Side-chain changes in a minibinder against a DUF4178 domain-containing protein

The starting design was a 70-residue minibinder that laid one helix and one strand against a DUF4178 domain-containing protein from Alteromonadales. All structures and binding effects were evaluated by computer modelling, and none was measured.

Target: MIHRPHGWVILKFTNEDDVFFKIFGSWRGGYLDGDSWRFSSGSNEPPVLSDCGRYWIWHQESGSCYHLPVKGEDGYSHYTAQILGSILIQSGVNGVFIERVKLSAILE

Starting design: RDAHGRVVERGRDASGLWSYERFESGSLSRVAPYPRDDSPEERRALSAMLSLAIRVAARPDADVSVRVVQ

The two are predicted to dock like this:
């Protein structure tokens, strides 16, 4: 399965002894569809830039793959911005810390 | 039905405003309305839904998908 979100944010999850990264993907609603968002299953493998340079290819632990538009980093809709903000407010509440990070910070 | 296997549970969250499906992979899928009003009940329902989504996402290998309908 290939996911192609319109905008995306990388989230770093930390619980006790584990650190892992997940994609927060956003899709804007259209004529027939509402907005949607997704937490990816996660990966500690880096993405690979596509040949055209326009998107990152990122395989996830579930076997799904993300094609992340390079220009879509830190992009979201009004609705998914509210969702992302509410997610970050809950950092630490469920025994897991969540912080937003730049993809460049995990590539180094 | 989905890439995550069969649905093993369907229900609504504790608030009754949001529906969800859990899959045999451990992943969560939800279908939800757009928030219509900035009411305390909708805020509590959103907070409860996000708490569940975060608990599911706190496991490596599990994903969460939410689609808005209406």
């Amino acid at each position: 399965m290939i996911h192609r979100p319109h905008g995306w944010v990388i989230l770093k999850f930390t619980n006790e002894d584990d650190v892992f990264f997940k994609i927060f993907g956003s899709w804007r609603g259209g004529y027939l569809d509402g907005d949607s968002w997704r937490f990816s299953s996660g990966s500690n493998e880096p993405p690979v830039l596509s040949d055209c340079g326009r998107y990152w290819i990122w395989h996830q632990e579930s076997g799904s793959c993300y094609h992340l538009p390079v220009k879509g980093e830190d992009g979201y809709s009004h609705y998914t911005a509210q969702i992302l903000g509410s997610i970050l407010i809950q950092s630490g509440v469920n025994g897991v810390f969540i912080e937003r990070v730049k993809l460049s910070a995990i590539l180094e | 039905r989905d890439a995550h296997g069969r649905v093993v549970e369907r229900g609504r969250d504790a608030s009754g405003l949001w529906s969800y499906e859990r899959f045999e992979s451990g992943s969560l899928s939800r279908v939800a309305p757009y928030p219509r009003d900035d009411s305390p009940e909708e805020r509590r329902a959103l907070s409860a839904m996000l708490s569940l989504a975060i608990r599911v996402a706190a496991r490596p290998d599990a994903d969460v998908s939410v689609r808005v309908v209406q």

The binder's fourth strand paired with the target, its Val64, Val66 and Val68 making backbone hydrogen bonds to target Phe39, Trp37 and Asp35. Just before them, binder Asp63 formed a salt bridge with target Arg38. The binder's helix set Leu50, Ile54 and Ala57 against a largely hydrophobic surface that included target Trp37, Ile87, Ile98 and Phe13. From the binder's loops, Tyr34 reached target Asp35 and Tyr79, and Pro60 rested on target Phe20. Each mutant was made from the working design, meaning the best one so far.

1. Y34K replaced binder Tyr34, which lay against target Gly34, Asp35 and Tyr79 and hydrogen-bonded to the side chain and backbone of that aspartate. The change seemed to hurt predicted binding. Lysine found no stable contact, and binder Arg55 lost its hydrogen bond to target Asn94. A flexible positive chain apparently could not stand in for the ring and hydroxyl, even with an aspartate available.

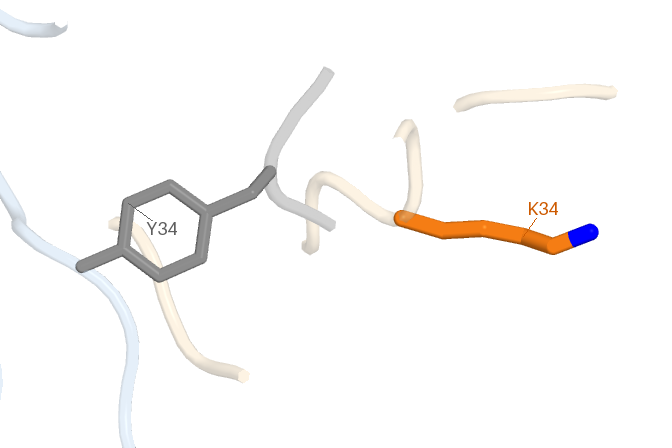
Y34K, with the old binder laid onto the new pose, the old side chain gray and the new one orange; target residues, blue in close-ups, are too distant to be drawn here. Here and below, any dashes link polar atoms that lie close in one sampled model; the text counts only contacts that most of the models share.

2. A53V enlarged binder Ala53, a helix residue that only grazed target Trp37 and Phe39. Against the working design, this mutant lost on predicted affinity. Valine did pack against both rings, but binder Ser51 and Arg55 lost their contacts with target Asn94. The branched side chain may have nudged the helix out of place.

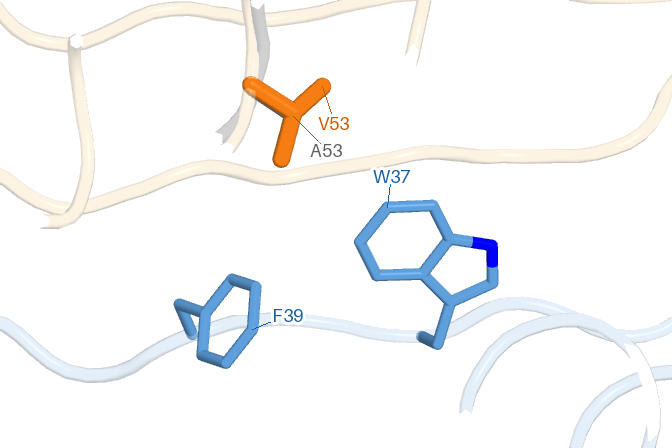
A53V with target Trp37 and Phe39.

3. H4R changed binder His4, a loop residue in faint contact with target Arg38. Introducing it increased the modelled affinity, and H4R was carried forward. The new arginine sat close to target Arg38, where like charges would ordinarily repel, while binder Ala3 gained packing against target Ser62. A shift of the loop may have helped, but the contacts did not clearly explain the gain.

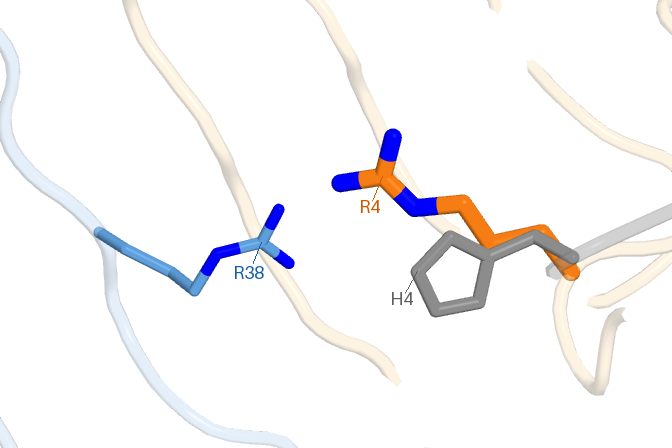
H4R with target Arg38.

4. R59A shortened binder Arg59, in the loop after the helix, whose backbone hydrogen-bonded to target Lys22. The prediction was that it greatly weakened binding. The backbone bond survived, and binder Ile54 lost packing against target Asn94. That small difference did not account for so large a drop.

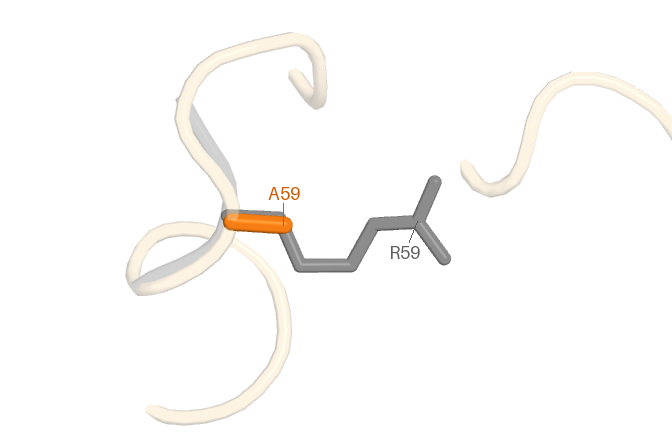
R59A, with no target residue near enough to be drawn.

5. Y34K was tried again, now alongside H4R, removing the same tyrosine contacts with target Gly34, Asp35 and Tyr79. Predicted affinity was sharply diminished versus the working design. Lysine again had no steady partner, and binder Leu50 came off target Ile87. Binder Arg67 gained a salt bridge to target Asp33, and binder Gln70 met target Asp33 and Gly34, but these additions apparently could not make up for the tyrosine.

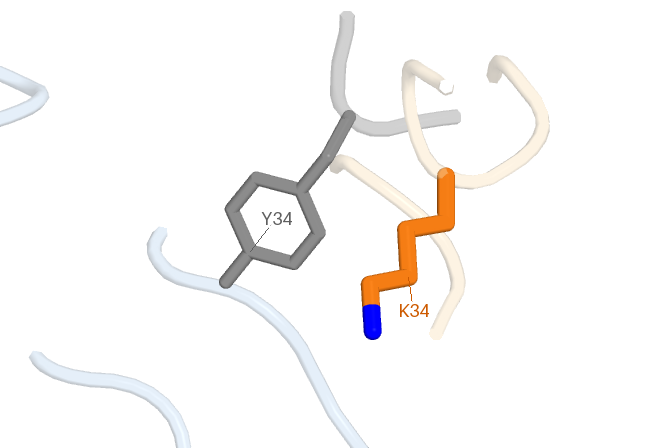
Y34K, with the old binder laid onto the new pose and no target residue within drawing range.

6. V66I added a carbon to binder Val66, the strand residue that paired with the backbone of target Trp37 and packed against it. Introducing it lowered the computed affinity. Isoleucine kept both interactions, while binder Gln70 gained contact with target Gly34 and binder Ile54 left target Asn94. Isoleucine generally suits strands, so the extra bulk was the likelier problem.

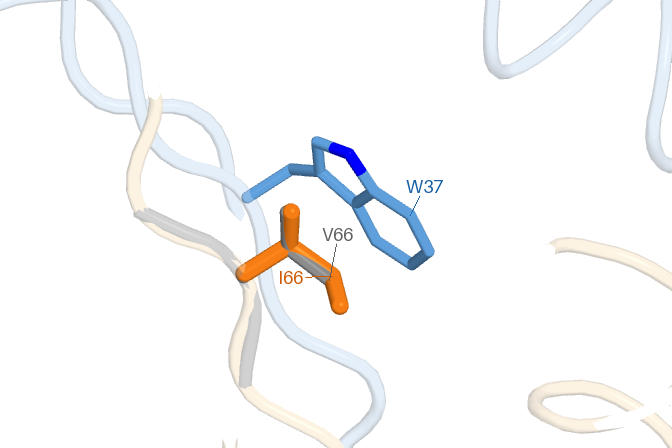
V66I with target Trp37.

7. D63P replaced binder Asp63, which bridged to target Arg38 and lay against target Ser40 and Ser41. The change seemed to hurt predicted binding badly. The model could no longer place the binder with confidence. Proline removes both the charge and the backbone NH, so it probably cost the salt bridge and distorted the pairing strand.

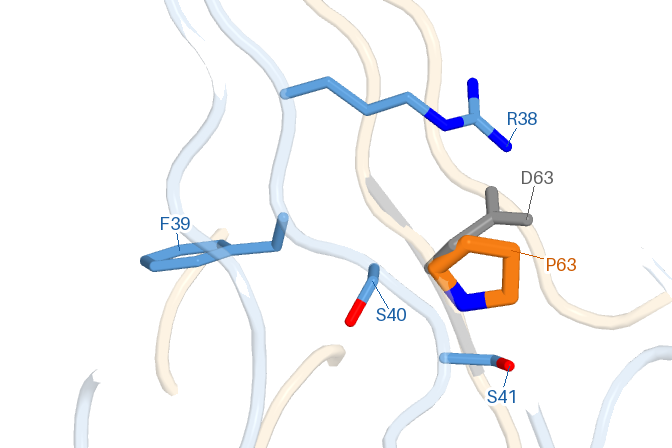
D63P with target Arg38, Phe39, Ser40 and Ser41.

8. V66Q put a polar side chain in place of binder Val66, next to target Trp37. Against the working design, the mutant lost on modelled affinity. Glutamine kept the backbone pairing and the packing, and even added a hydrogen bond to target Tyr79. That bond may not have repaid the cost of taking an amide out of water. Together with V66I, this suggested a site sized for valine.

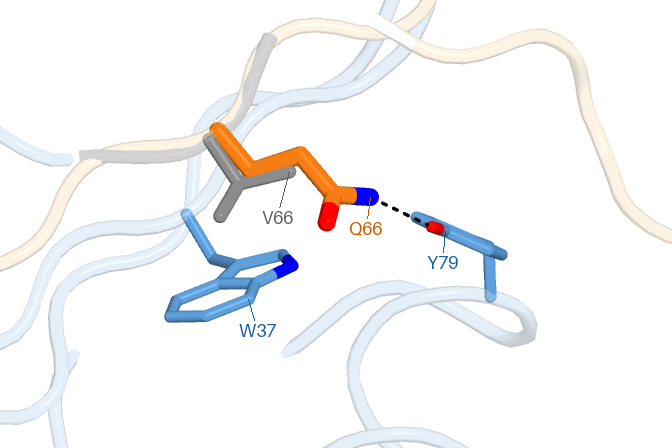
V66Q with target Trp37 and Tyr79.

9. D63Q made binder Asp63, the salt-bridge partner of target Arg38, longer and neutral. Introducing it greatly decreased the predicted affinity. Glutamine offered target Arg38 only a hydrogen bond and touched target Ser41 but no longer Ser40. Binder Tyr34 also lost part of its hold on target Asp35, and binder Leu50 left target Ile87. Both the missing charge and the added length could have contributed.

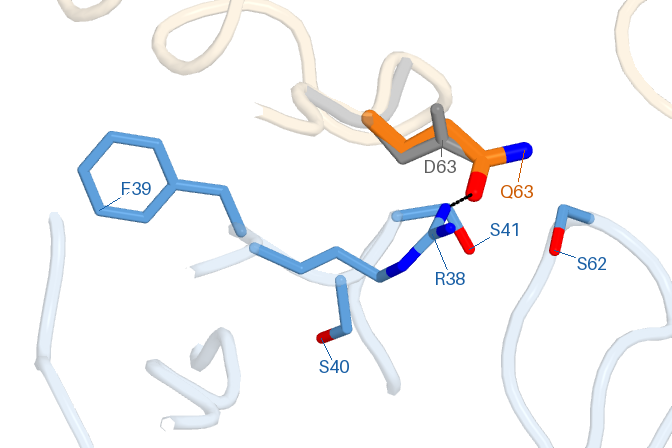
D63Q with target Arg38, Phe39, Ser40, Ser41 and Ser62.

10. L46V shortened binder Leu46, a helix residue that in the working design only brushed target Ile83 and Ser86. The model's verdict was much weaker binding. Valine made no lasting target contact, and binder Tyr34 lost its hydrogen bonds and packing with target Asp35. Leucine favors helices more than valine does and may have supported the fold that positioned the tyrosine.

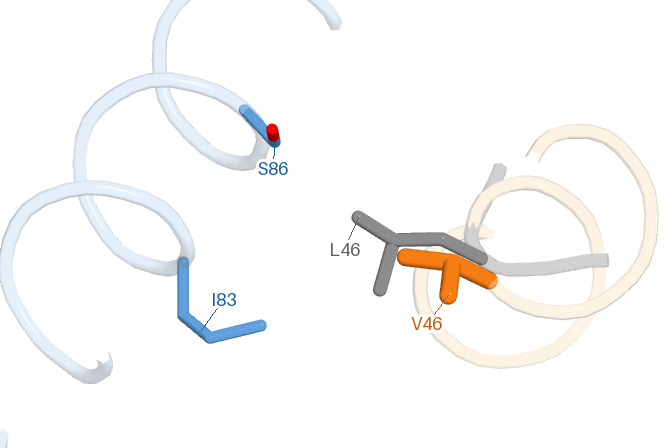
L46V with target Ile83 and Ser86.

11. D63E lengthened binder Asp63 while preserving its charge beside target Arg38, Ser40 and Ser41. Computed affinity fell far below that of the working design. Glutamate kept the salt bridge and both serine contacts, but binder Tyr34 lost its packing on target Gly34 and its hydrogen bonds to target Asp35. In this version of the binder, fitting the longer acid may have shifted the pose at the tyrosine's expense.

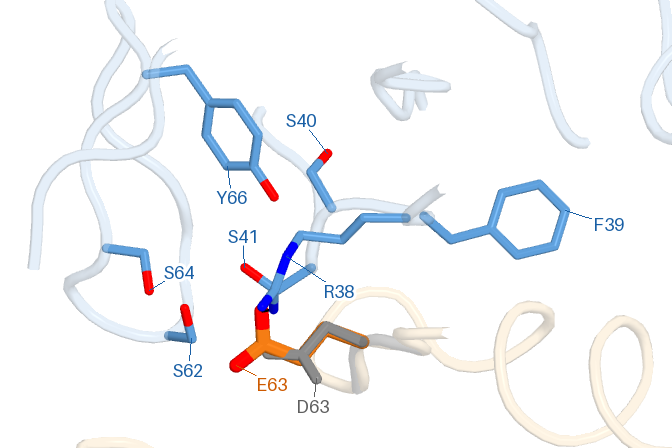
D63E with target residues including Arg38, Ser40, Ser41 and Ser62.

12. A53R placed a long, charged side chain at binder Ala53, which lightly touched target Trp37 and Phe39. Introducing it steeply lowered the predicted affinity. No reliable pose emerged. Arginine probably found neither room nor a suitable partner in this hydrophobic spot, where even valine had been unfavorable.

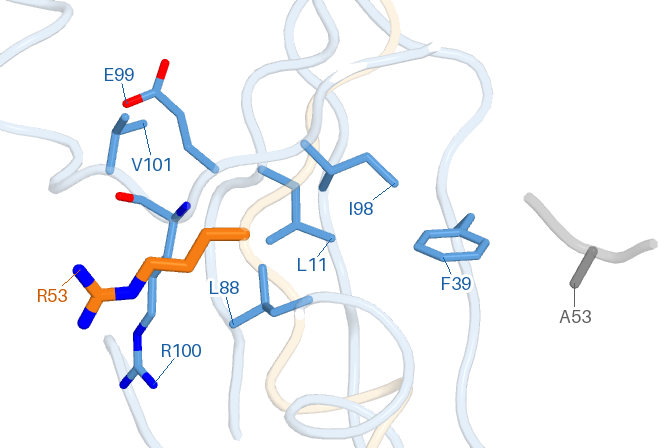
A53R laid onto the earlier design's pose, with target residues including Leu11, Phe39, Leu88 and Ile98.

13. R59A, P60R and D61G together rewrote the binder loop between helix and strand. Its Arg59 had bonded through the backbone to target Lys22, its Pro60 had rested on target Phe20, and its Asp61 had skimmed target Ser41 and Glu61. The changes seemed to help predicted binding, and all three were carried forward. Binder Arg60 stayed on target Phe20, formed salt bridges with target Asp18 and Glu61, and hydrogen-bonded to the backbone of target Val19. Binder Gly61 made a backbone bond with target Ser41, binder Ala59 kept the one to target Lys22, and binder Ala58 gained one to target Asn15. Adding a positive charge and removing a negative one plausibly suited this acidic patch, with glycine easing the turn. No single change could be credited, and R59A alone had been strongly unfavorable.

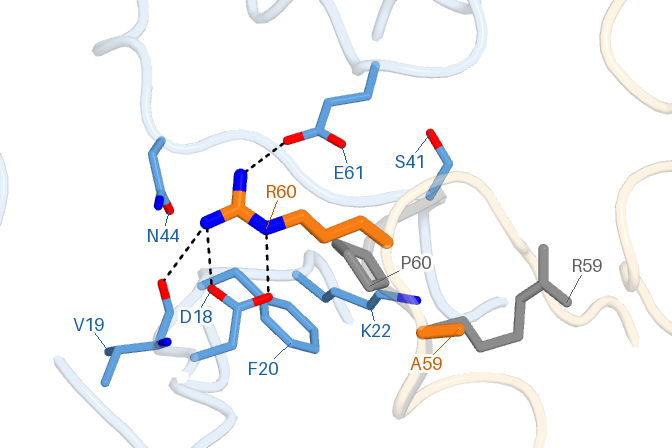
P60R and R59A with target Asp18, Val19, Phe20, Lys22, Ser41, Asn44 and Glu61.

14. M49Y, R60I and R67Y changed three binder residues: helix Met49 on target Trp37, loop Arg60 bridging target Asp18 and Glu61, and strand Arg67 on target Ser36. Against the working design, the mutant lost heavily on predicted affinity. Binder Tyr49 still met target Trp37, and binder Ile60 packed around target Phe20 and Glu61 without the salt bridges. Binder Tyr67 had no stable partner, and binder Val68 lost its backbone pairing with target Asp35. The missing bridges and frayed pairing were plausible causes, though the three changes could not be separated.

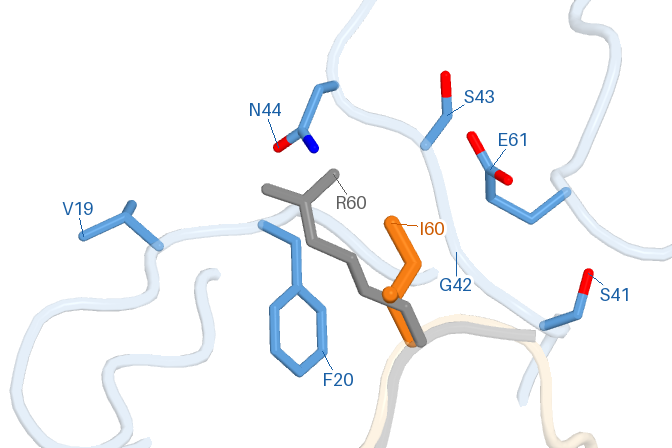
R60I with target residues including Phe20, Gly42, Ser43 and Glu61.

15. Q70N shortened the binder's last residue, Gln70, which had only glancing contact with target Gly30, Tyr31, Asp33 and Gly34. Introducing it left the modelled affinity about unchanged, and it was not kept. Asparagine made no steady contact, suggesting that this terminal side chain contributed little in either form.

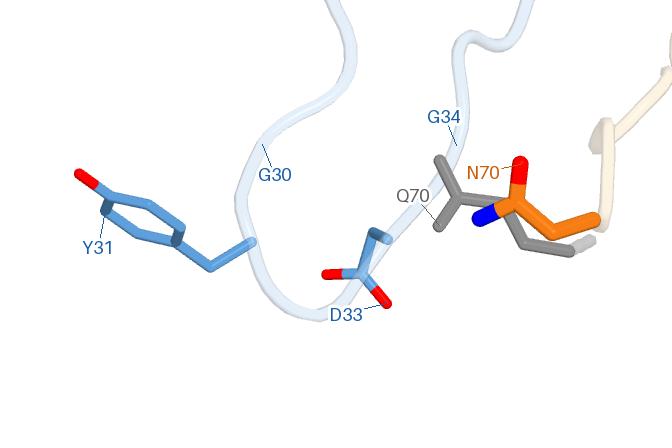
Q70N with target Gly30, Tyr31, Asp33 and Gly34.

16. P33K replaced binder Pro33, a third-strand residue with no consistent target contact. The prediction was weaker binding. Lysine did not engage the target either, and binder Val64 lost packing against target Trp37. Proline's rigidity may have steadied the binder's adjacent Tyr34 loop, although the contacts did not show this.

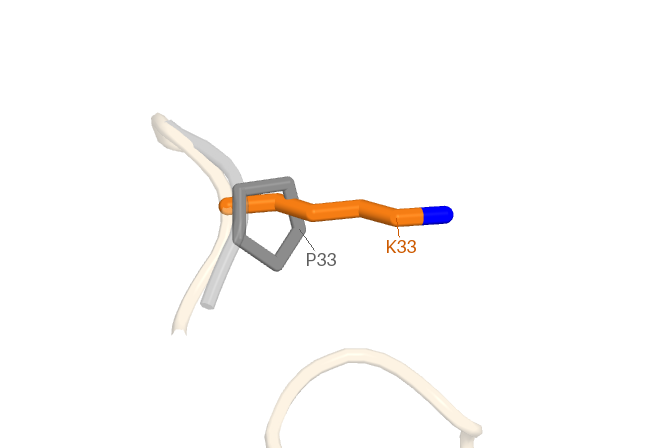
P33K, with no target residue close enough to be drawn.

17. R30I changed binder Arg30, also in the third strand and without a steady target partner. Predicted affinity improved over the working design, and R30I was carried forward. Isoleucine made no stable target contact, while binder Ala3 left target Ser62 and binder Met49 and Val64 left target Trp37. The contacts therefore did not explain the gain. Isoleucine's preference for strands may have stabilized the binder's own sheet.

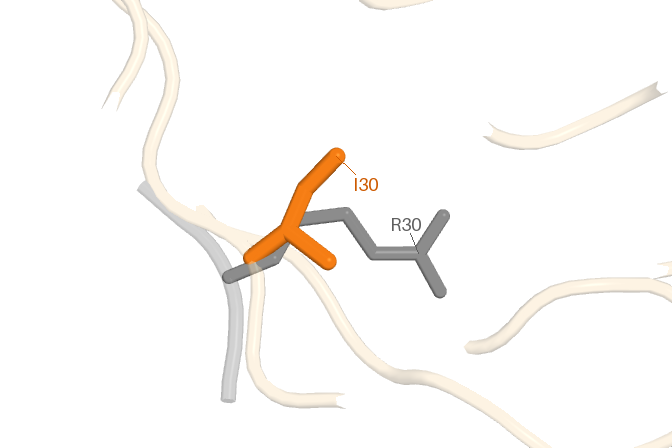
R30I, with no target residue near enough to be drawn.

18. A57Q enlarged binder Ala57, a helix residue that sat against target Phe13 and Phe39 and bonded through its backbone to target Lys22. Introducing it lowered the computed affinity by a wide margin. Glutamine kept those contacts and added a hydrogen bond to the lysine, but binder Tyr34 lost its bonds and packing with target Asp35. Extra bulk against the two rings probably tilted the binder.

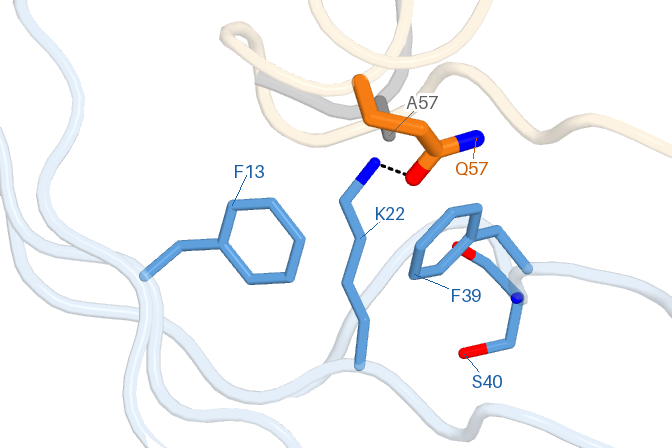
A57Q with target Phe13, Lys22, Phe39 and Ser40.

19. D63E was repeated with the rewritten loop and R30I in place, where binder Asp63 still engaged target Arg38, Ser40 and Ser41. The change seemed to do almost nothing to predicted binding and was not kept. Glutamate retained the salt bridge and the contact with target Ser41, and hydrogen-bonded to target Ser62 and Ser64. Binder Tyr34 lost nothing this time. Perhaps the nearby binder Gly61 gave the loop enough freedom to absorb the longer side chain.

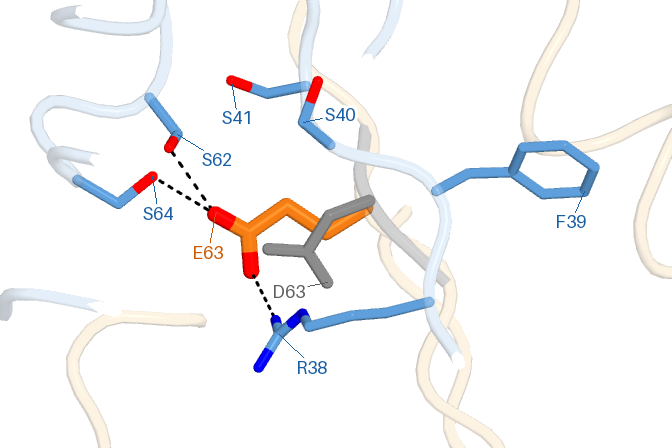
D63E with target Arg38, Phe39, Ser40, Ser41, Ser62 and Ser64.

The best design overall was mutant 17, carrying H4R, R30I, R59A, P60R and D61G. It was predicted to bind far better than the starting design, and its interface was modelled with confidence.

Final design: RDARGRVVERGRDASGLWSYERFESGSLSIVAPYPRDDSPEERRALSAMLSLAIRVAAARGADVSVRVVQ

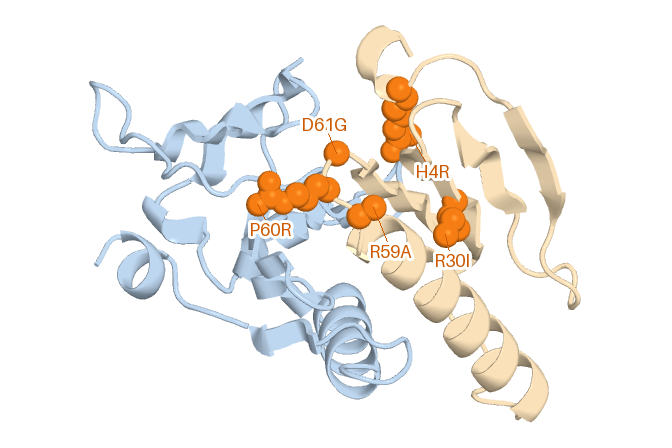
The whole final complex, with the target pale blue, the binder pale orange and the side chains that differ from the start as orange spheres.

For this target, the predictions favored a binder strand paired with the backbone of target Asp35, Trp37 and Phe39, beside a helix covering the hydrophobic surface. Binder Val64, Val66, Val68, Leu50 and Ile54 filled those roles, though only Val66 was varied, and there valine beat both larger replacements. At binder position 34 the predictions favored tyrosine over lysine, and several of the largest drops coincided with a loosening of its hold on target Asp35. Binder position 63 called for an acid facing target Arg38, with aspartate the dependable choice and glutamate tolerated only in the later design. The binder's Ala59, Arg60 and Gly61 were favored as a set, presenting a positive charge to target Asp18 and Glu61.

The predictions also favored binder Arg4, Ile30, Pro33 and Leu46, for reasons that direct contacts left unclear. They argued against enlarging the binder's alanines at 53 and 57, putting proline or glutamine at its position 63, and accepting a new local contact at the expense of established ones elsewhere.